Sequence edits in a minibinder against SlmA

The target is the nucleoid occlusion factor SlmA from Corynebacterium.

Target sequence: MVGRYSGPMSRKSATERRADALTAARRLIVEQGIEAASVRNVAAAAGMSAGSLRHIFPSHEDLFVALLEDAETTVGSRIGELIDRSRGGEDTDDVPADGSGCTPADRRRALALELLLQVEPVGGGDAGGRPTPAGGGTRSDLLAQLAVLTANPGNTRLAEVRRRTGQALDGLCLHVVRELLADTSADPAAVDVQATALELRLILDGTALRVLENSDFGEEQVRKFLAHTLDRLIPPS

Starting binder: MTIAEAFDKLEELRRELIDAVYDDNDEEKKRRIKRKIKKLREEVEEQAAKENDSDSALIRFMLNLFYGRFERYFED

All structures and binding effects here are computed, and only experiments could confirm them.

The first candidate, T2→Y + A4→Y + E51→Y, is inferior by the score. Binder position 2 loses its hydrogen bond to target D84, position 4 loses touch with target G80, and position 51 trades a salt bridge with target R87 for packing. The aromatic rings seem poor substitutes for polar partners of these charged residues. The starting binder remains the working design.

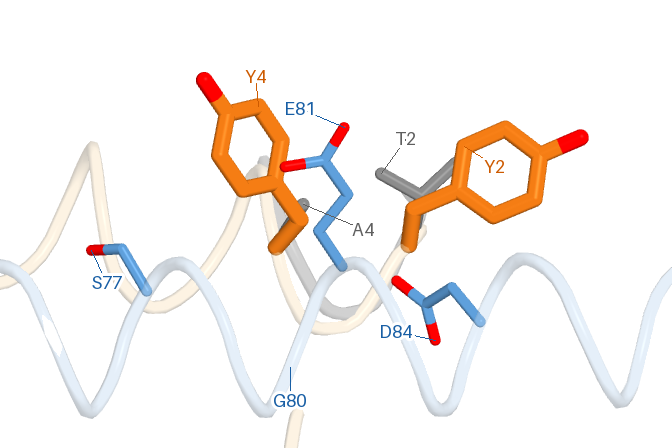
A4→Y and T2→Y near target S77, G80, E81 and D84, with old side chains gray, new ones orange and target residues blue. Throughout, dashed lines are the polar contacts of just the one model drawn; only those that persist from model to model count as bonds in the text.

F7→N, in the binder's first helix, is expected to reduce affinity and is dropped. Phenylalanine lies against target G76 and S77, which asparagine only grazes. Glycine leaves the target's helix surface exposed, and a broad ring probably covers it better than a short amide.

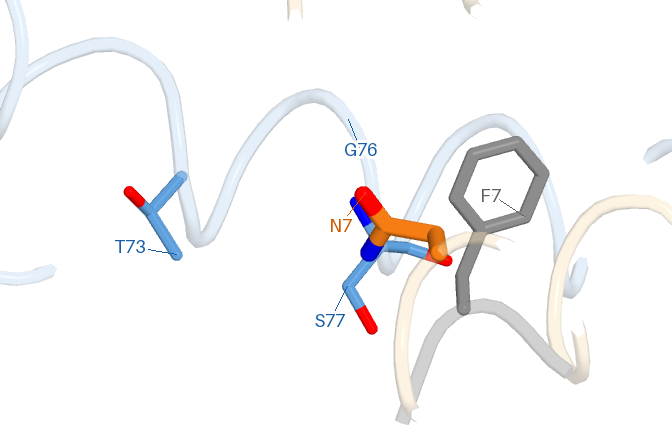
F7→N beside target T73, G76 and S77.

With L65→N, in the third helix, the score is essentially unchanged. Packing against target E72 becomes a hydrogen bond to it, while the salt bridge from binder E71 to target R164 disappears. Gains and losses may cancel, and the working design keeps leucine.

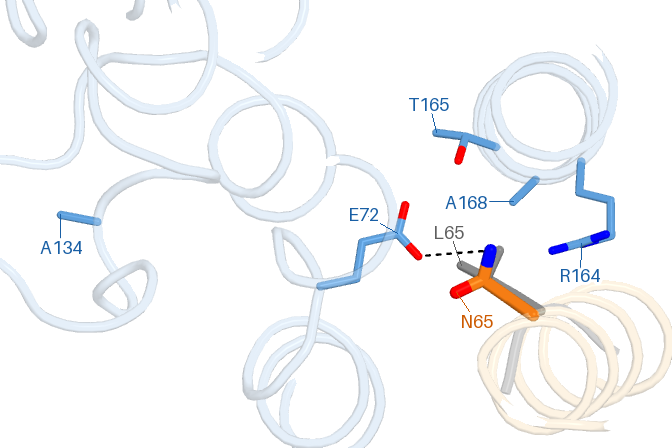
L65→N among target E72, R164, T165 and A168.

R15→W is expected to reduce affinity sharply, and no reliable binding arrangement emerges. The original arginine, in the first helix, rests against target T15 and hydrogen-bonds to it through the backbone. A rigid indole may obstruct this close approach. The edit is rejected.

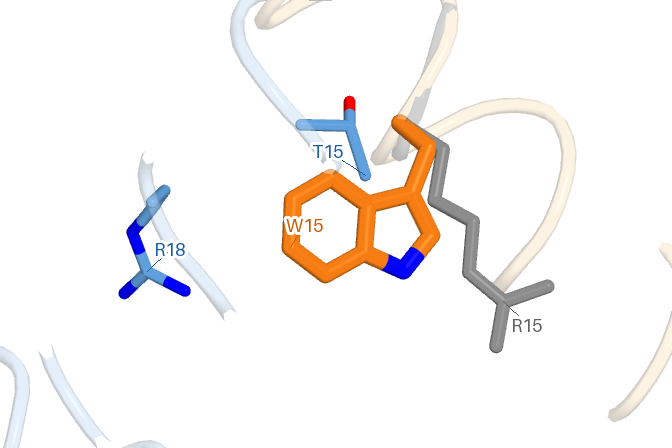
R15→W near target T15 and R18, overlaid on the earlier design's pose.

The candidate R14→S + D19→Q + L65→S is far inferior by the score and cannot be placed with confidence. It removes a possible repulsion between binder R14 and target R18, but also the leucine against target E72 and the aspartate that hydrogen-bonds to target A14 and T15. Losing that aspartate is a plausible cause, though untested alone.

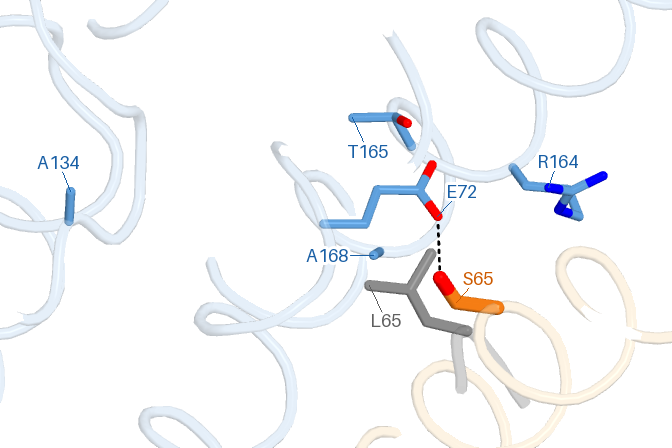
L65→S near target E72, R164, T165 and A168.

A large drop in affinity is also expected for D19→L + L65→H + R69→L, whose position on the target is uncertain. Leucine side chains cannot supply the hydrogen bonds that binder D19 makes to target A14 and T15, or binder R69 to the backbone of target E72. The share due to histidine is unknown, and the working design stands.

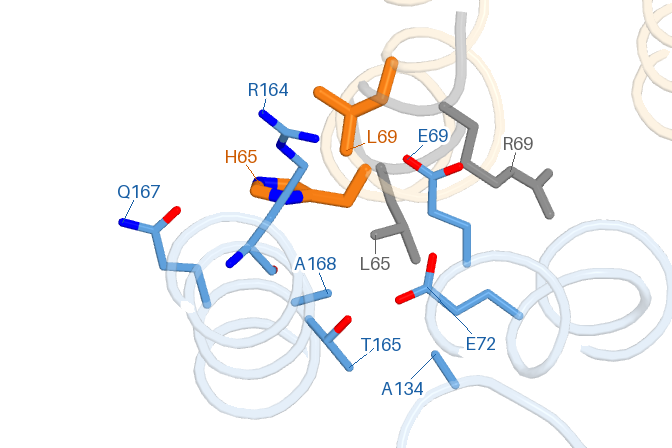
R69→L and L65→H near target E69, E72, R164 and A168, overlaid on the earlier design's pose.

F7→R + L58→V is much inferior by the score, again without a dependable model of the complex. Binder L58, in the third helix, nestles among target I79, I83, L115, L172 and H175. Valine may be too short for this largely hydrophobic patch, while arginine replaces the ring over target G76 and S77 with a charge. Neither edit is kept.

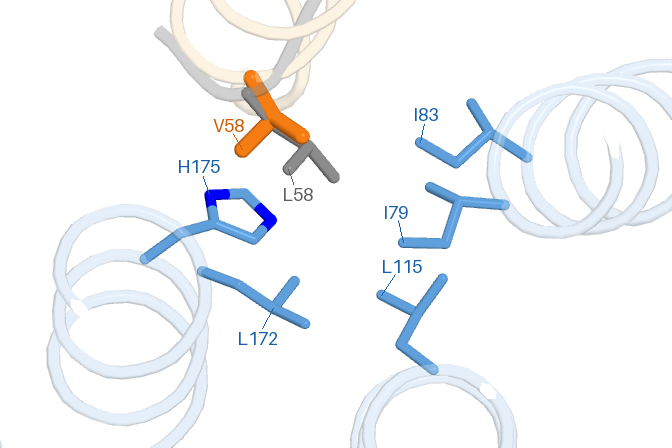
L58→V with target I79, I83, L115, L172 and H175.

F61→Q, also in the third helix, is expected to enhance affinity. The ring lay against target G171, whereas glutamine only brushes target Q167, A168 and G171. Elsewhere, binder S54 gains a hydrogen bond to target H175, and binder E51 and D55 settle against target R87. Local contacts do not explain the gain, but a flexible side chain may let the helix seat better. This candidate becomes the working design.

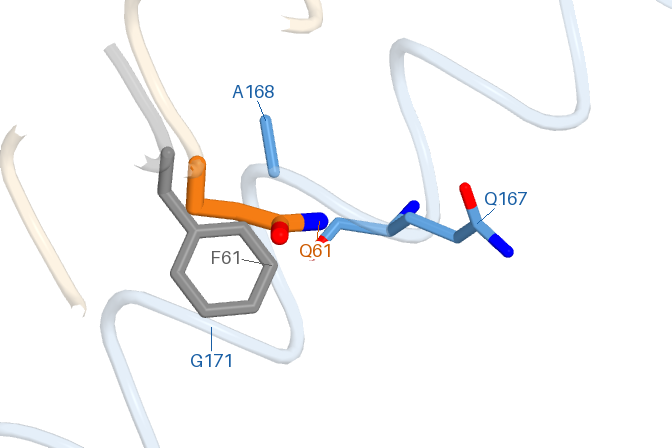
F61→Q beside target Q167, A168 and G171.

By the score, A4→S + D55→Q + R69→Q is inferior. Binder S4 and Q69 add hydrogen bonds to target D84 and E72, respectively. Position 55 sheds a like-charge approach to target E179, but its salt bridge with target R87 becomes a neutral hydrogen bond, which may outweigh those gains. The set is discarded.

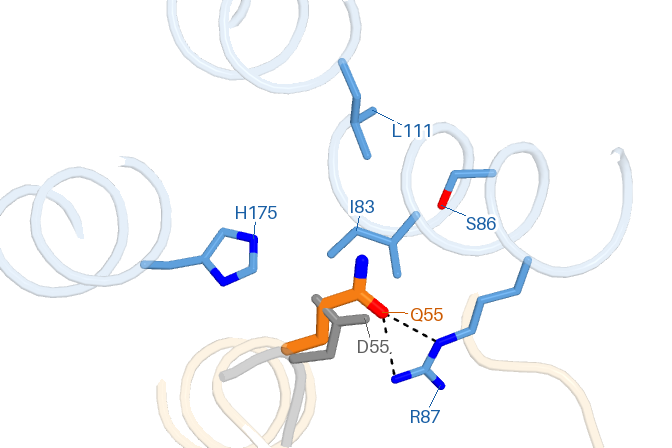
D55→Q near target I83, R87 and H175.

For A4→I, the expected reduction in affinity is large. Alanine, at the start of the first helix, touches target E81 and hydrogen-bonds through its backbone to target D84. Isoleucine leans against that aspartate and loses both interactions. Its branching close to the backbone probably disturbs the fit, and alanine stays.

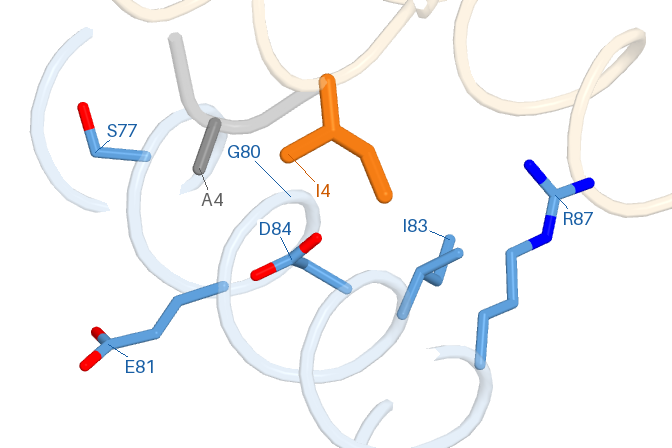
A4→I near target G80, E81, D84 and R87.

E11→S + Q61→Y + N64→E proves inferior by the score and is set aside. Serine scarcely reaches target T73, which the glutamate touched, and position 64 loses its faint contact with target R164. Tyrosine restores a ring against target G171, while binder L58 parts from target L172. This fits a cost for aromatic bulk at position 61, although the other edits may contribute.

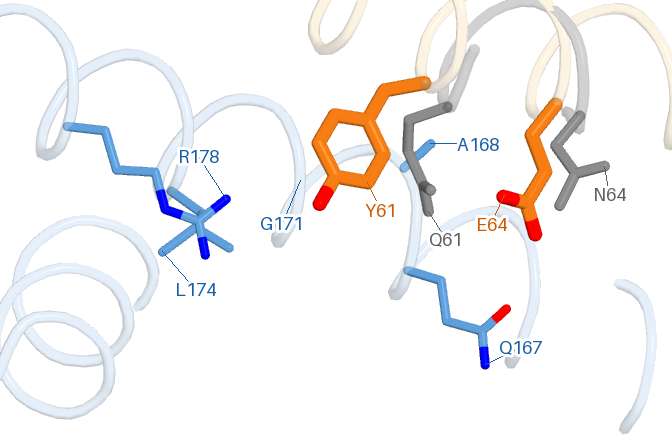
Q61→Y and N64→E near target Q167, A168 and G171.

The combination I3→A + F66→L + R69→Q is superior by the score. Alanine gives up packing with target I83 and D84 but keeps the backbone hydrogen bond to the latter. Leucine reaches target E72 and T73, where phenylalanine had no lasting contact, and glutamine adds a hydrogen bond to target E72. Smaller side chains may let the helices sit closer. All three edits enter the working design, with the credit unresolved.

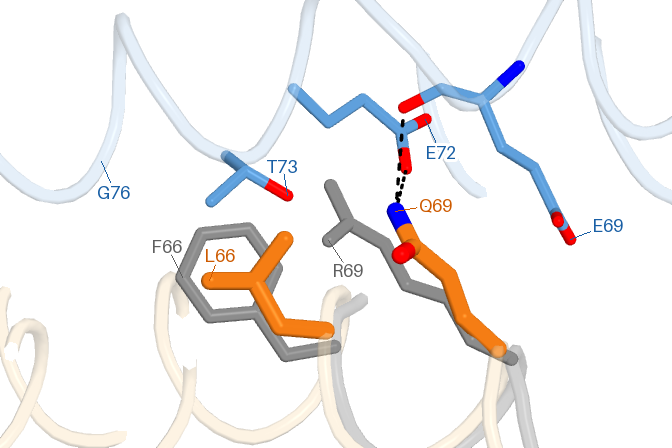
R69→Q and F66→L facing target E69, E72, T73 and G76.

I18→V + L58→R is expected to reduce affinity greatly and yields no trustworthy placement. Valine shortens a first-helix side chain that rests on target A14, T15 and R18. Arginine puts a charge where leucine meets target L172 and H175, and burying it would probably be costly. Both edits are dropped.

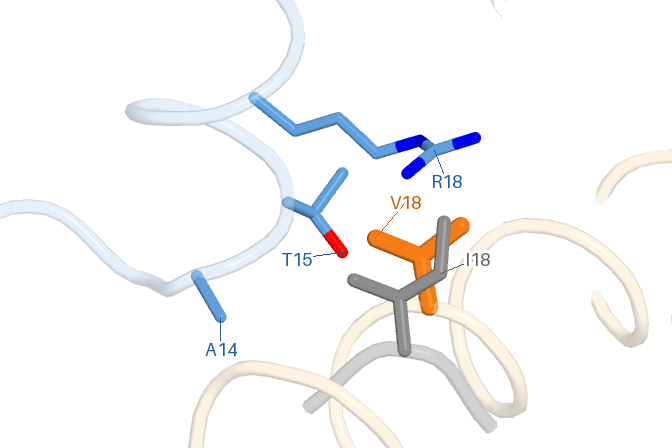
I18→V near target A14, T15 and R18, overlaid on the earlier design's pose.

Enhanced affinity is expected from A4→S + M62→I. Serine keeps the backbone hydrogen bond to target D84 and adds another through its hydroxyl. Isoleucine, in the third helix, retains contact with target I79 but not A168, and binder Q69 gains a hydrogen bond to target T73. A small donor appears to suit the aspartate, although A4→S also occurred in an inferior candidate. Both edits are carried forward.

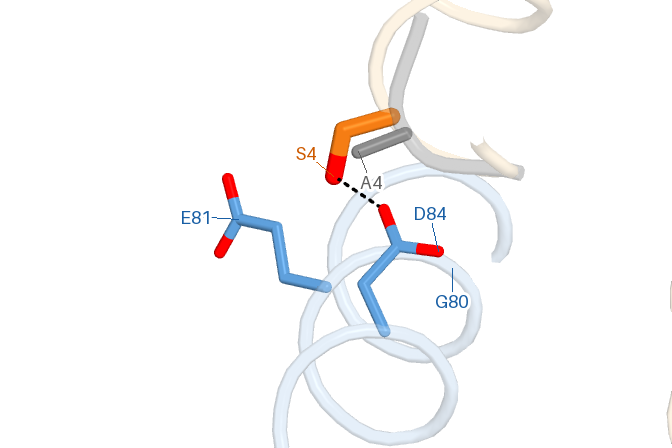
A4→S beside target G80, E81 and D84.

R15→G + E27→K + A49→E is superior by the score and becomes the working design. Glycine loses the side-chain packing with target T15 but preserves the backbone hydrogen bond, suggesting that this site needs room more than bulk. Binder E11 now touches target T73, and binder I62 reaches target G76. Positions 27 and 49, in the second helix, stay clear of the target, so contacts cannot explain any part they play.

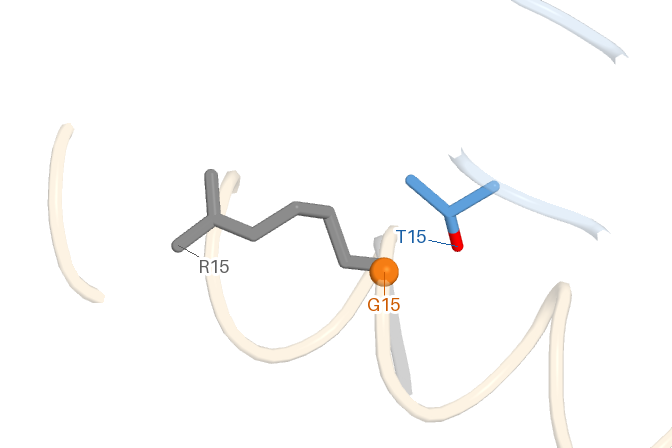
R15→G beside target T15.

With Y22→I + D55→Q, affinity is expected to fall. Isoleucine, in the first helix, keeps tyrosine's contacts with target H55 and I56 and adds A14, while glutamine hydrogen-bonds to target R87. However, binder I18 parts from target T15, and hydrogen bonds from binder R14 to target T73 and binder S54 to target E179 disappear. The local contacts give no clear cause, and the working design is retained.

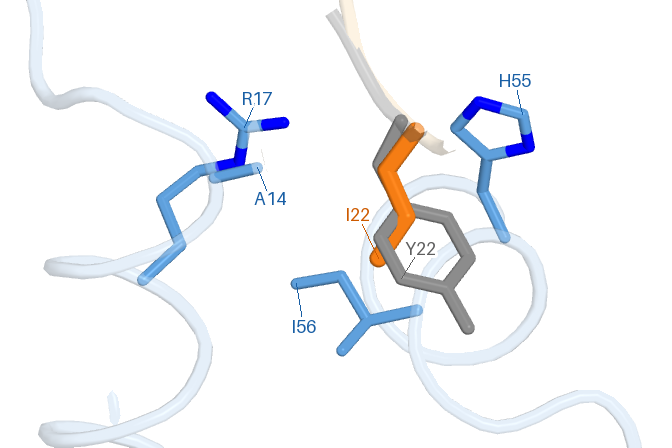
Y22→I near target A14, R17, H55 and I56.

D19→Y + D23→S + L65→Y is far inferior by the score. Binder Y19 hydrogen-bonds to target R17 but abandons the bonds to target A14 and T15. Serine forfeits the salt bridge to target R17 and the hydrogen bond to A14, and binder Y65 shifts from target E72 and R164 to Q167 and A168. Binder G15 and I18 also lose their hold on target T15, suggesting that this end of the first helix loosens. The edits are rejected.

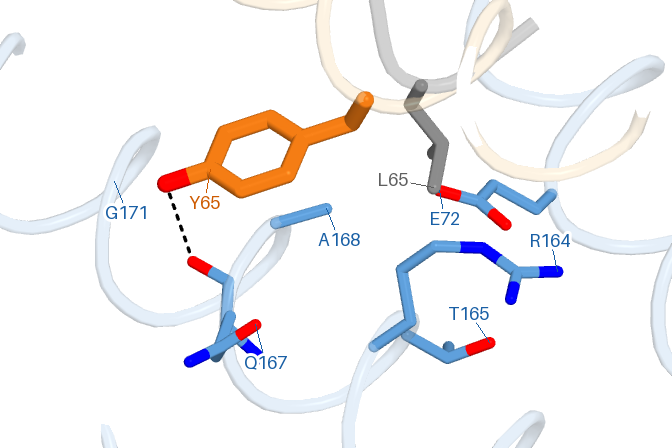
L65→Y near target E72, R164, Q167 and A168.

The best design overall carries I3→A + A4→S + R15→G + E27→K + A49→E + F61→Q + M62→I + F66→L + R69→Q. It is far superior to the starting binder by the score, and its interface is predicted with confidence.

Final binder: MTASEAFDKLEELRGELIDAVYDDNDKEKKRRIKRKIKKLREEVEEQAEKENDSDSALIRQILNLLYGQFERYFED

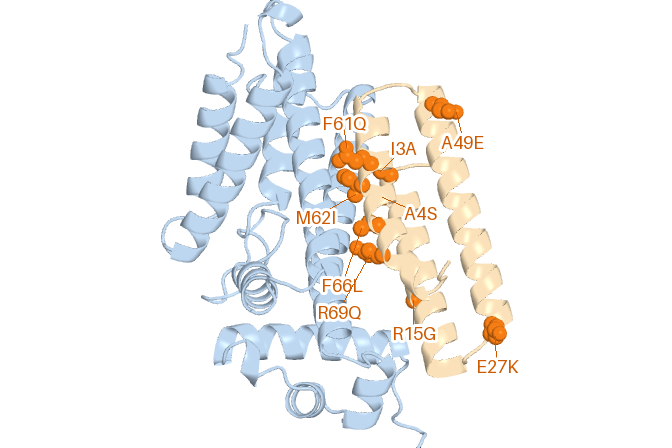
The whole final complex, with the target pale blue, the binder pale orange and side chains that differ from the start as orange spheres.

The predictions favor a binder whose first helix has polar anchors at both ends. Small residues at binder positions 3 and 4 present their backbone to target D84, with serine at 4 adding a hydrogen bond. Binder D19 and D23 engage target A14, T15 and R17, supported by packing from binder I18 and Y22. Between these anchors, position 7 favors an aromatic ring over target G76 and S77, and position 15 accommodates glycine.

Along the third helix, the predictions favor leucine at 58 against target L172 and H175, aliphatic residues at 62 and 66, and glutamine at 61 and 69. Position 65 accepts leucine or asparagine. Acidic binder residues at 51 and 53 complement target R87.

The clearest edits to avoid, each tested alone, are isoleucine at 4, asparagine at 7 and tryptophan at 15, and glutamine is preferred over phenylalanine at 61. Every candidate replacing binder D19, D55 or L58 is also expected to reduce affinity, although each carries other edits that could share responsibility.